# Mutating a minibinder against Fulvivirga phosphoribosylpyrophosphate synthetase

The target is phosphoribosylpyrophosphate synthetase from Fulvivirga.

Target sequence: MSKHDLHTVVEVLNTLKKEGFKDDFEFSNHSLKRVGQSKPYKVSEVEVVDEFRFEGETNPSDSSILYALKTEDGKKGTLIDSYGPQSNVELQNFIKEAS

Starting binder: QKLYRLSGGLTIRLGGNFTAAEIAMRIYQFLTNIRKYSIYIRNGIDLGENLREYEEWKRILKEFAKAHPREYREFMRLMREQ

Folding the sequences together gives this model.
């Protein structure tokens, strides 16, 4: 097992935190919002600053995507799209439109 | 391959030949969900449902950590060093 793989994930997470990406985002009920808040964000209010893909060697359903997001009201944070059998097409379309 | 089924139908694979990156992202996902539901419980939001989800995510993390104990300890150590 390569130390690069585990350290790479931790380095991405820590770098984002140091750069101010401290909020957790979630996508639910057809909308993006910060965890703990009820305000939904429109696509036009969200900028995808970066995207990190972590693909599995043995099963595509083990893949994860980490999005770094910035919102019009000045919030910065991350959104995890961890696949298994539950692909989230609405989230993917939201991200595409905000990119 | 050991699987864990959430009450909402989501299935999470616990065992297998995960890469270290997959293990790390899974652990981070599980911790993020635990944090999310702890916030909802603290705010009194849908307590029955959110308490159930909170307990399920904690159980998933516990079982996943049992399956990948070295990677779990290393991930947690590295995250705390920041």
């Amino acid at each position: 097992m390569s130390k690069h793989d585990l350290h790479t994930v931790v380095e991405v997470l820590n770098t984002l935190k140091k750069e101010g990406f401290k909020d957790d985002f979630e996508f639910s009920n057809h909308s993006l919002k910060r965890v703990g808040q009820s305000k939904p964000y429109k696509v036009s209010e969200v900028e995808v600053v970066d995207e990190f893909r972590f693909e599995g060697e043995t099963n595509p359903s083990d893949s994860s995507i980490l999005y770094a997001l910035k919102t019009e009201d000045g919030k910065k944070g991350t959104l995890i799209d961890s696949y298994g059998p539950q692909s989230n097409v609405e989230l993917q379309n939201f991200i595409k439109e905000a990119s | 391959q050991k699987l864990y089924r959430l009450s909402g139908g989501l299935t999470i694979r616990l065992g297998g030949n995960f890469t270290a990156a997959e293990i790390a992202m899974r652990i981070y996902q599980f911790l993020t969900n635990i944090r999310k539901y702890s916030i909802y419980i603290r705010n009194g939001i849908d307590l029955g449902e959110n308490l159930r989800e909170y307990e399920e995510w904690k159980r998933i993390l516990k079982e996943f950590a049992k399956a990948h104990p070295r990677e779990y300890r290393e991930f947690m150590r590295l995250m705390r060093e920041q």

All structures and binding effects here are computed predictions, with no laboratory measurement behind them.

## The target's Asp62 patch and N-terminal helix

The first variant is Arg26Gly, in binder helix 1, where the arginine hydrogen-bonds to the backbone of target Ser61. Compared with the parent sequence, for now the starting binder, it ranks far lower for predicted binding. No reliable complex emerges. Glycine removes the long polar side chain and tends to loosen helices, and either could be responsible.

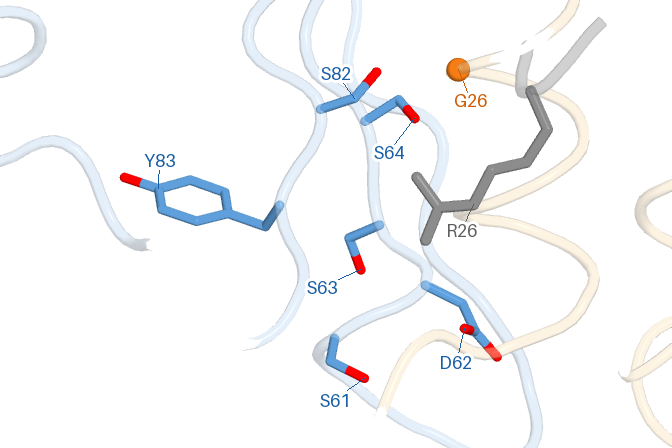
Arg26Gly overlaid on the parent's pose near target Ser61, Asp62 and Ser64, with the old side chain gray, the new residue orange and target residues blue. These views use one predicted model apiece and draw its polar contacts as dashes; a bond that most other predictions lack is treated as absent in the text.

Phe75Leu, in binder helix 3, replaces a ring that rests on target Val10 and Leu13. The mutation severely compromises predicted affinity, and the binder's placement becomes uncertain. Leucine is hydrophobic too, so this patch probably asks for something more specific, such as a broad, flat ring.

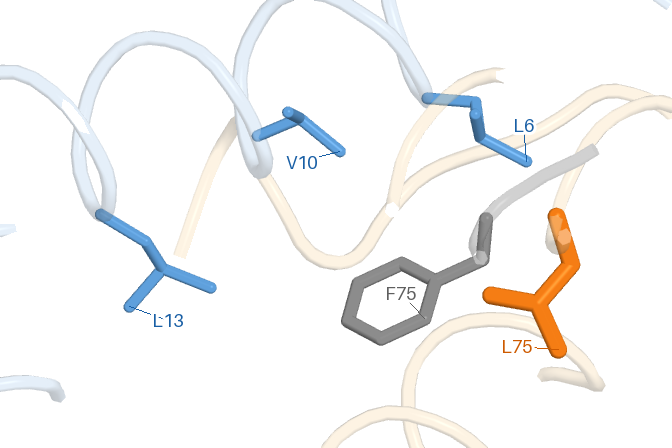
Phe75Leu overlaid on the parent's pose, with target Leu6, Val10 and Leu13.

Arg13Met changes a residue in binder strand 2 that forms a salt bridge with target Asp62. Once it is made, the modelled interaction is badly undermined, with no dependable docking arrangement. Methionine keeps much of arginine's length but is nonpolar, which may suit these polar surroundings poorly.

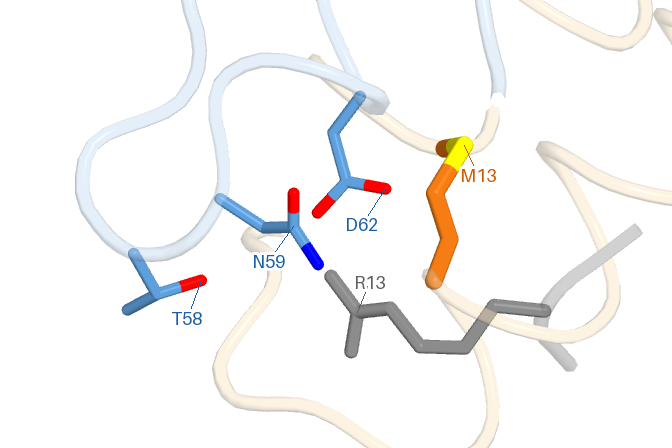
Arg13Met overlaid on the parent's pose, with target Thr58, Asn59 and Asp62.

Arg13Glu reverses the charge of that same partner of target Asp62. With it introduced, predicted affinity holds about steady, and the parent stays. Glu13 sits near the like-charged Asp62, while binder Arg26 trades its bond to target Ser61 for hydrogen bonds to Ser64 and the Asp62 backbone. Binder Glu22 picks up target Glu55, and binder Glu71 leaves target Leu6. The salt bridge thus appears dispensable, perhaps because the neighbors adjust.

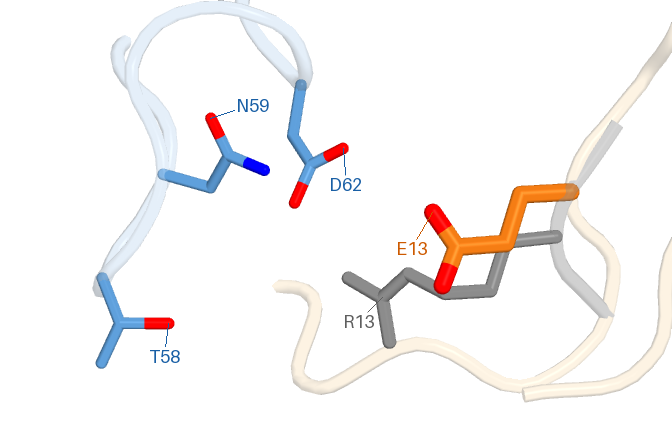
Arg13Glu beside target Thr58, Asn59 and Asp62.

Phe75Arg puts a charged side chain in place of the binder's ring on target Val10 and Leu13. It is predicted to be highly detrimental to binding and gives no trustworthy pose. Arginine likely covers this patch poorly, and burying its charge there would be costly.

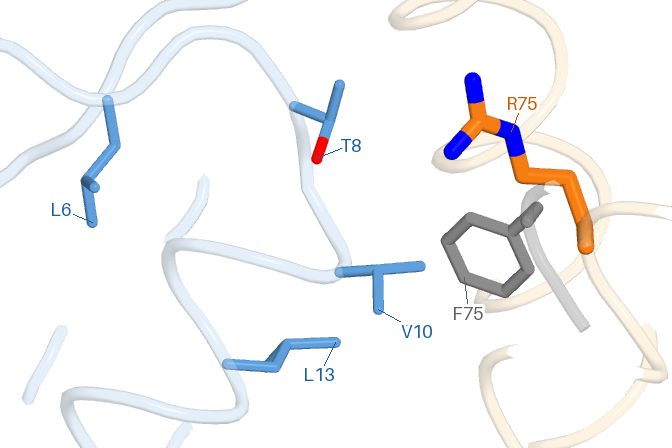
Phe75Arg with target Leu6, Thr8, Val10 and Leu13.

## Binder helices 1 and 3

Asn43Phe alters a helix 1 residue that only grazes target Gly36. Against the parent sequence, this variant ranks much lower for predicted binding, and the complex is left poorly defined. So faint an original contact explains little, though a bulky ring might crowd the target's loop or disturb the binder's fold.

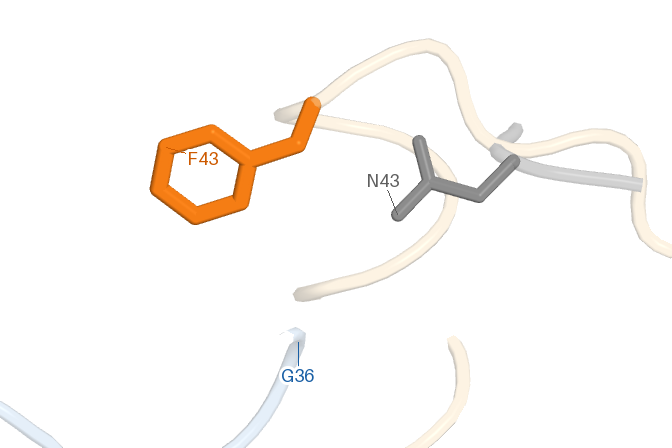
Asn43Phe overlaid on the parent's pose near target Gly36.

Phe75Ala trims the binder's side chain on target Val10 and Leu13 to a methyl group. The mutation compromises predicted affinity, though less than leucine or arginine does. Ala75 just brushes target Leu6, and binder Met79 loses target Leu13. Elsewhere, binder Glu22 and Arg26 gain contacts with target Ser64 and the Asp62 backbone, respectively. The thinner hydrophobic packing is the likely cost.

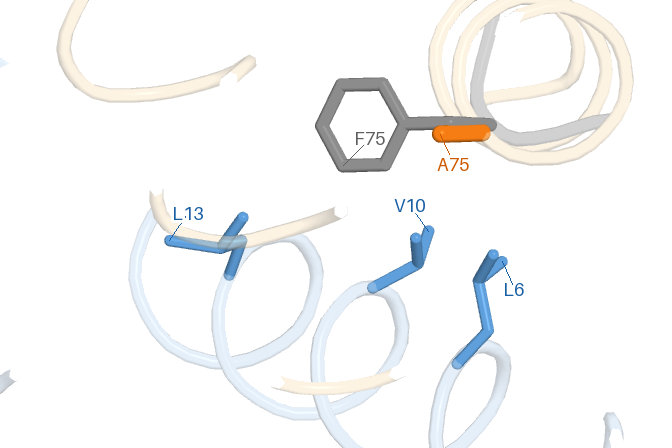
Phe75Ala with target Leu6, Val10 and Leu13.

Phe75Ile tries a branched hydrophobic side chain in place of the same ring on target Val10 and Leu13. With this change, the computed interaction is greatly weakened. Ile75 scarcely reaches Val10, binder Phe18 and Glu22 come off target Asp62, and binder Arg26 loses its bond to target Ser61. Since alanine does less harm, shape seems to matter as well as size: an ill-fitting side chain may be worse than a gap.

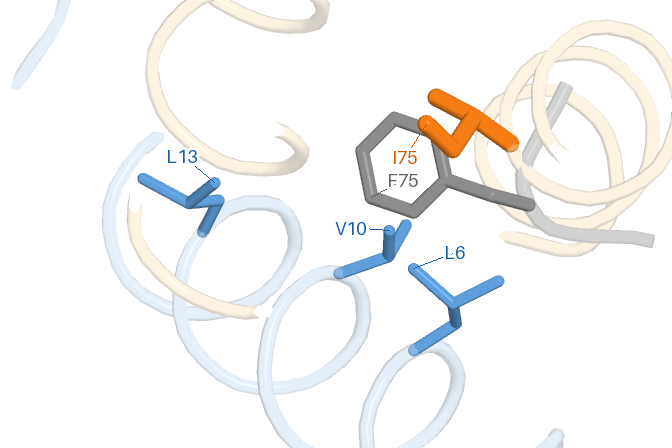
Phe75Ile with target Leu6, Val10 and Leu13.

Thr32His enlarges a helix 1 residue that lies against target Asp24. Predicted affinity stays roughly level, so the parent is retained. His32 touches both Asp24 and target Ile80, while binder Ala21 loses target Asp5. There seems to be room for a larger polar residue, but no net reward.

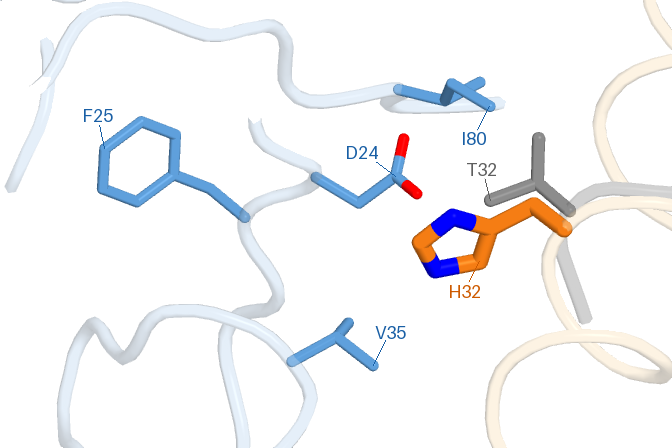
Thr32His among target Asp24, Phe25, Val35 and Ile80.

## A binder loop, strand 2 and helices 1 and 2

Gly8Tyr changes a binder loop residue that has no lasting contact with the target. It is predicted to be detrimental to binding. The tyrosine finds no steady partner either, although binder Arg26 gains a hydrogen bond to the backbone of target Asp62. The contacts don't explain the drop; possibly the loop needs glycine's backbone freedom.

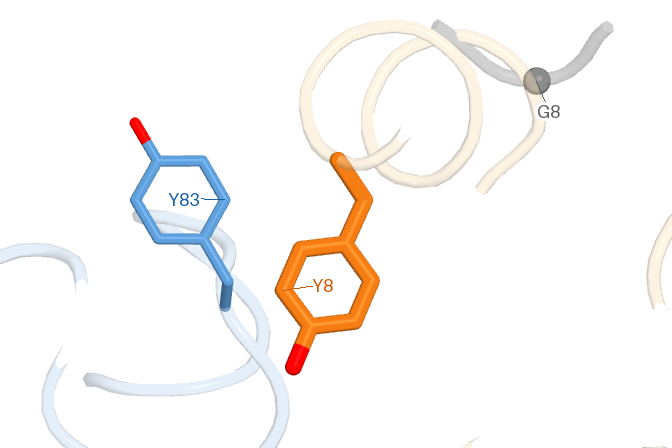
Gly8Tyr near target Tyr83, with the parent binder overlaid on the variant's pose.

Arg26Leu swaps the binder's hydrogen-bond donor to the target Ser61 backbone for a hydrophobic residue. The variant ranks far below the parent sequence for predicted binding and has no convincing pose. Leucine is comfortable in helices, so the loss it shares with glycine points to arginine's reach and polar tip as what matters.

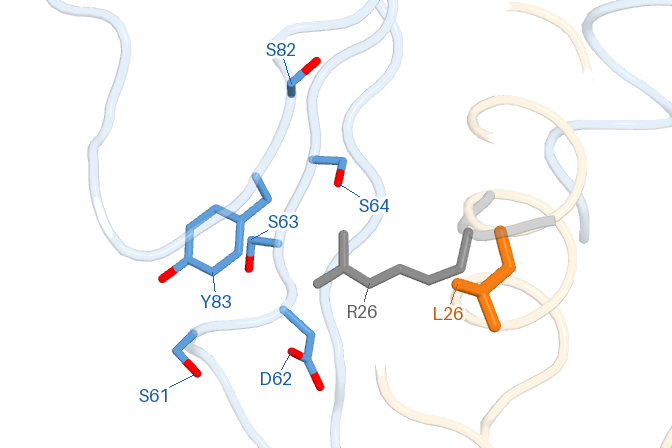
Arg26Leu with target Ser61, Asp62, Ser64 and Tyr83.

Glu63Ile lies in binder helix 2, where the glutamate makes no sustained target contact. The mutation boosts predicted affinity, and this variant becomes the parent sequence. Ile63 also stays off the target, while binder Arg26 loses its bond to target Ser61 and binder Glu71 loses target Leu6. Those changes don't account for the gain. Better packing within the binder, or one less negative charge against an acidic target, might.

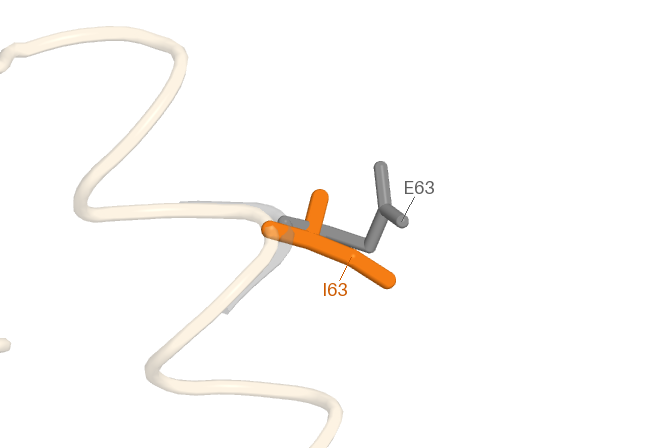
Glu63Ile, with no target residue near enough to be drawn.

On this new background, Leu10Glu replaces a strand 2 residue that leans on target Gln86 in the starting complex. The modelled interaction is essentially preserved, and the mutation is not kept. Glu10 has no steady partner. Binder Thr32 shifts from target Asp24 to Ile80, binder Glu71 regains target Leu6, and binder Glu22 leaves target Gly56. The leucine's contact probably contributes little.

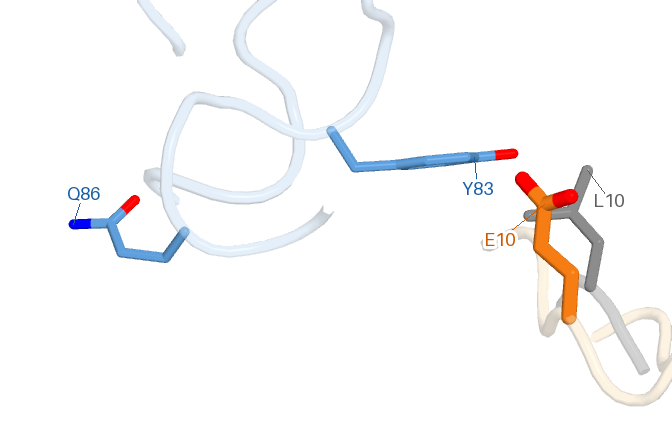
Leu10Glu near target Tyr83 and Gln86.

Arg13Val puts a short, branched residue where the binder's arginine pairs with target Asp62. Predicted affinity falls sharply, and no credible bound arrangement is found. With methionine also damaging and glutamate tolerated, the position appears to need a polar or charged side chain more than a positive one.

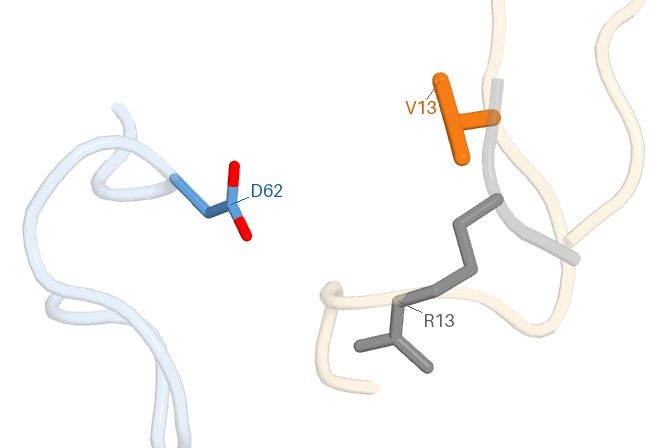
Arg13Val beside target Asp62.

Ala20Ser adds a hydroxyl to a helix 1 residue that sits against target Leu6. It is predicted to be beneficial for binding and joins Glu63Ile in the parent sequence. Ser20 keeps the packing and adds a hydrogen bond to the Leu6 backbone. Binder Ala21 and Glu71 gain target His4 and Leu6, respectively, while binder Thr32 loses target Asp24. Serine is plausibly small enough to fit while satisfying an exposed backbone group near the start of the target's helix.

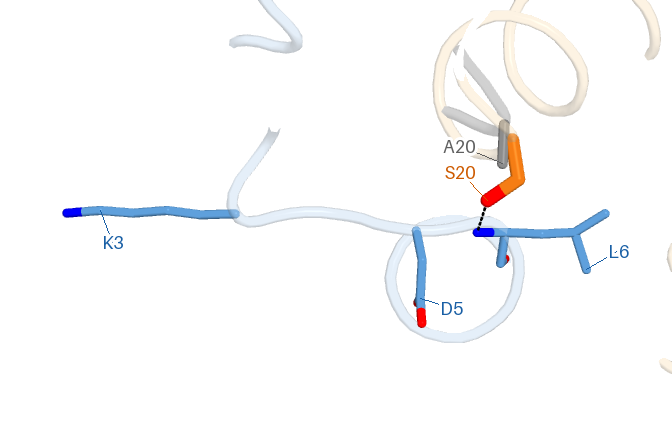
Ala20Ser with target Lys3, Asp5 and Leu6.

## Binder helix 2 and the loops

Ala67Leu enlarges a helix 2 residue with no regular target contact. The variant ranks about equally with the parent sequence for predicted binding and is not adopted. Leu67 makes no such contact either, so the added bulk presumably has nothing to offer the interface.

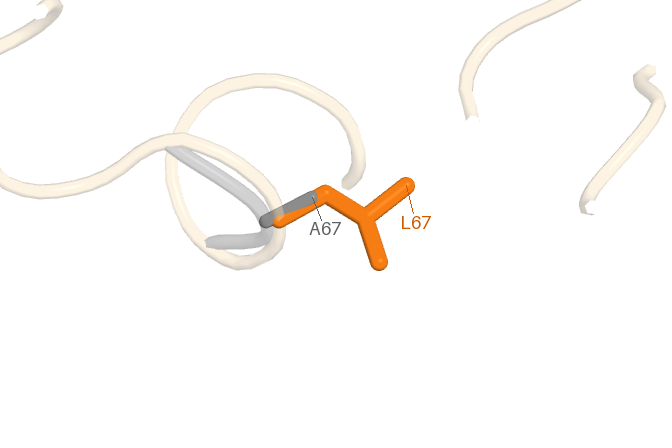
Ala67Leu, with no target residue within drawing range.

Ile45Glu introduces a charge at a binder loop position that has no steady hold on the target. The mutation spares predicted affinity, and the parent stands. Glu45 remains out of contact, while binder Tyr40 gains target Val35 and binder Leu78 loses a backbone hydrogen bond with target Asn14. These shifts may offset each other or simply be minor.

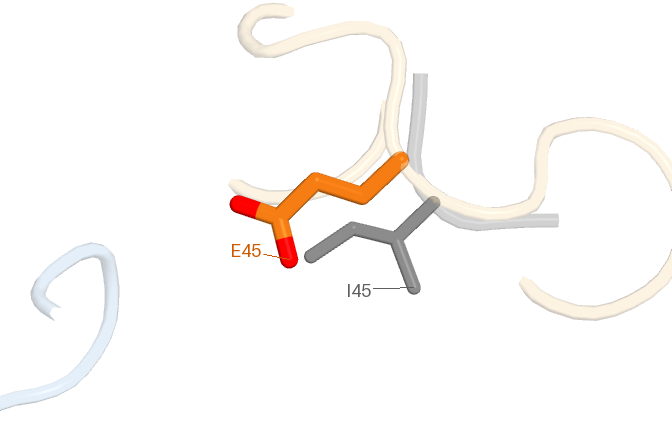
Ile45Glu, with no target residue close enough to show.

Gln82Asn shortens the binder's C-terminal residue, which rests on target Asn14 and hydrogen-bonds to target Lys18. The predicted interaction is about as strong as before, so glutamine stays. Asn82 keeps the Asn14 contact but drops the bond to Lys18, suggesting that this peripheral bond is worth little.

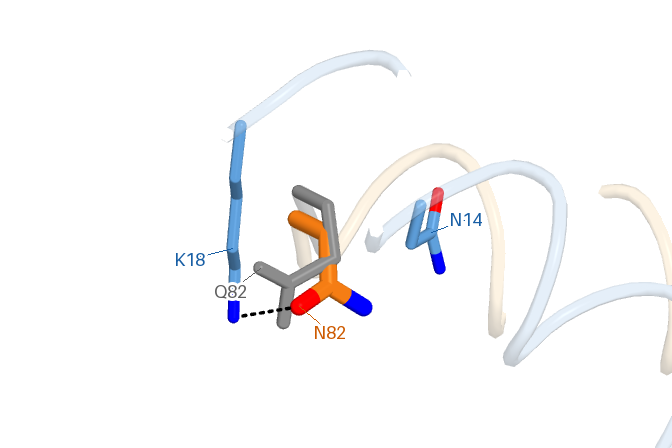
Gln82Asn with target Asn14 and Lys18.

## The interface as a whole

The best design is Ala20Ser/Glu63Ile, which ranks far above the starting binder for predicted binding and has a confidently modelled interface.

Final binder: QKLYRLSGGLTIRLGGNFTSAEIAMRIYQFLTNIRKYSIYIRNGIDLGENLREYEEWKRILKIFAKAHPREYREFMRLMREQ

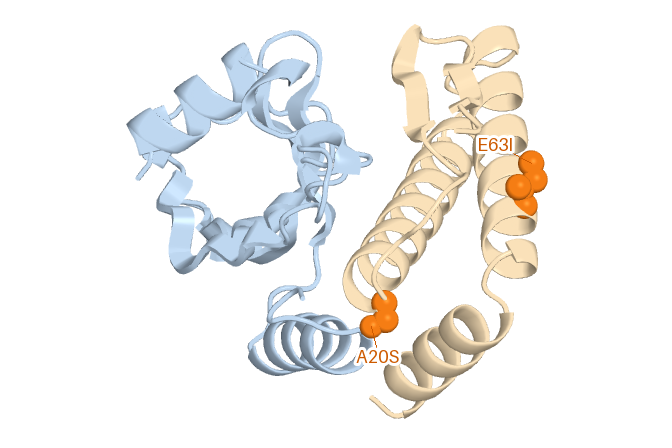
The final complex, with the target pale blue, the binder pale orange and the Ala20Ser/Glu63Ile side chains as orange spheres.

The predictions favor close hydrophobic packing on the target's Leu6, Val9, Val10 and Leu13. Binder Phe75 is central, outperforming every replacement tried. Binder Ala24, Met25, Tyr28, Leu78 and Met79 complete the surface, with Met25 and Tyr28 extending to target Phe54 and Ile80, though these positions are untested. At binder position 20, a small hydrogen-bonding residue is preferred for the target's Leu6 backbone.

Around target Asp62, the predictions favor long polar side chains: arginine at binder position 26, which forms a salt bridge with Asp62 in the final model, and arginine or glutamate at 13. Binder Arg35, Lys36 and Tyr40, also untested, meet the acidic target Asp24 and Glu26. Away from the interface, isoleucine is favored over glutamate at binder position 63, while positions 10, 32, 45, 67 and 82 tolerate the substitutions tried.

The changes to avoid, going by these predictions, are removing the binder's Phe75 ring, putting nonpolar residues at 13 or 26, and placing bulky aromatics at Gly8 or Asn43.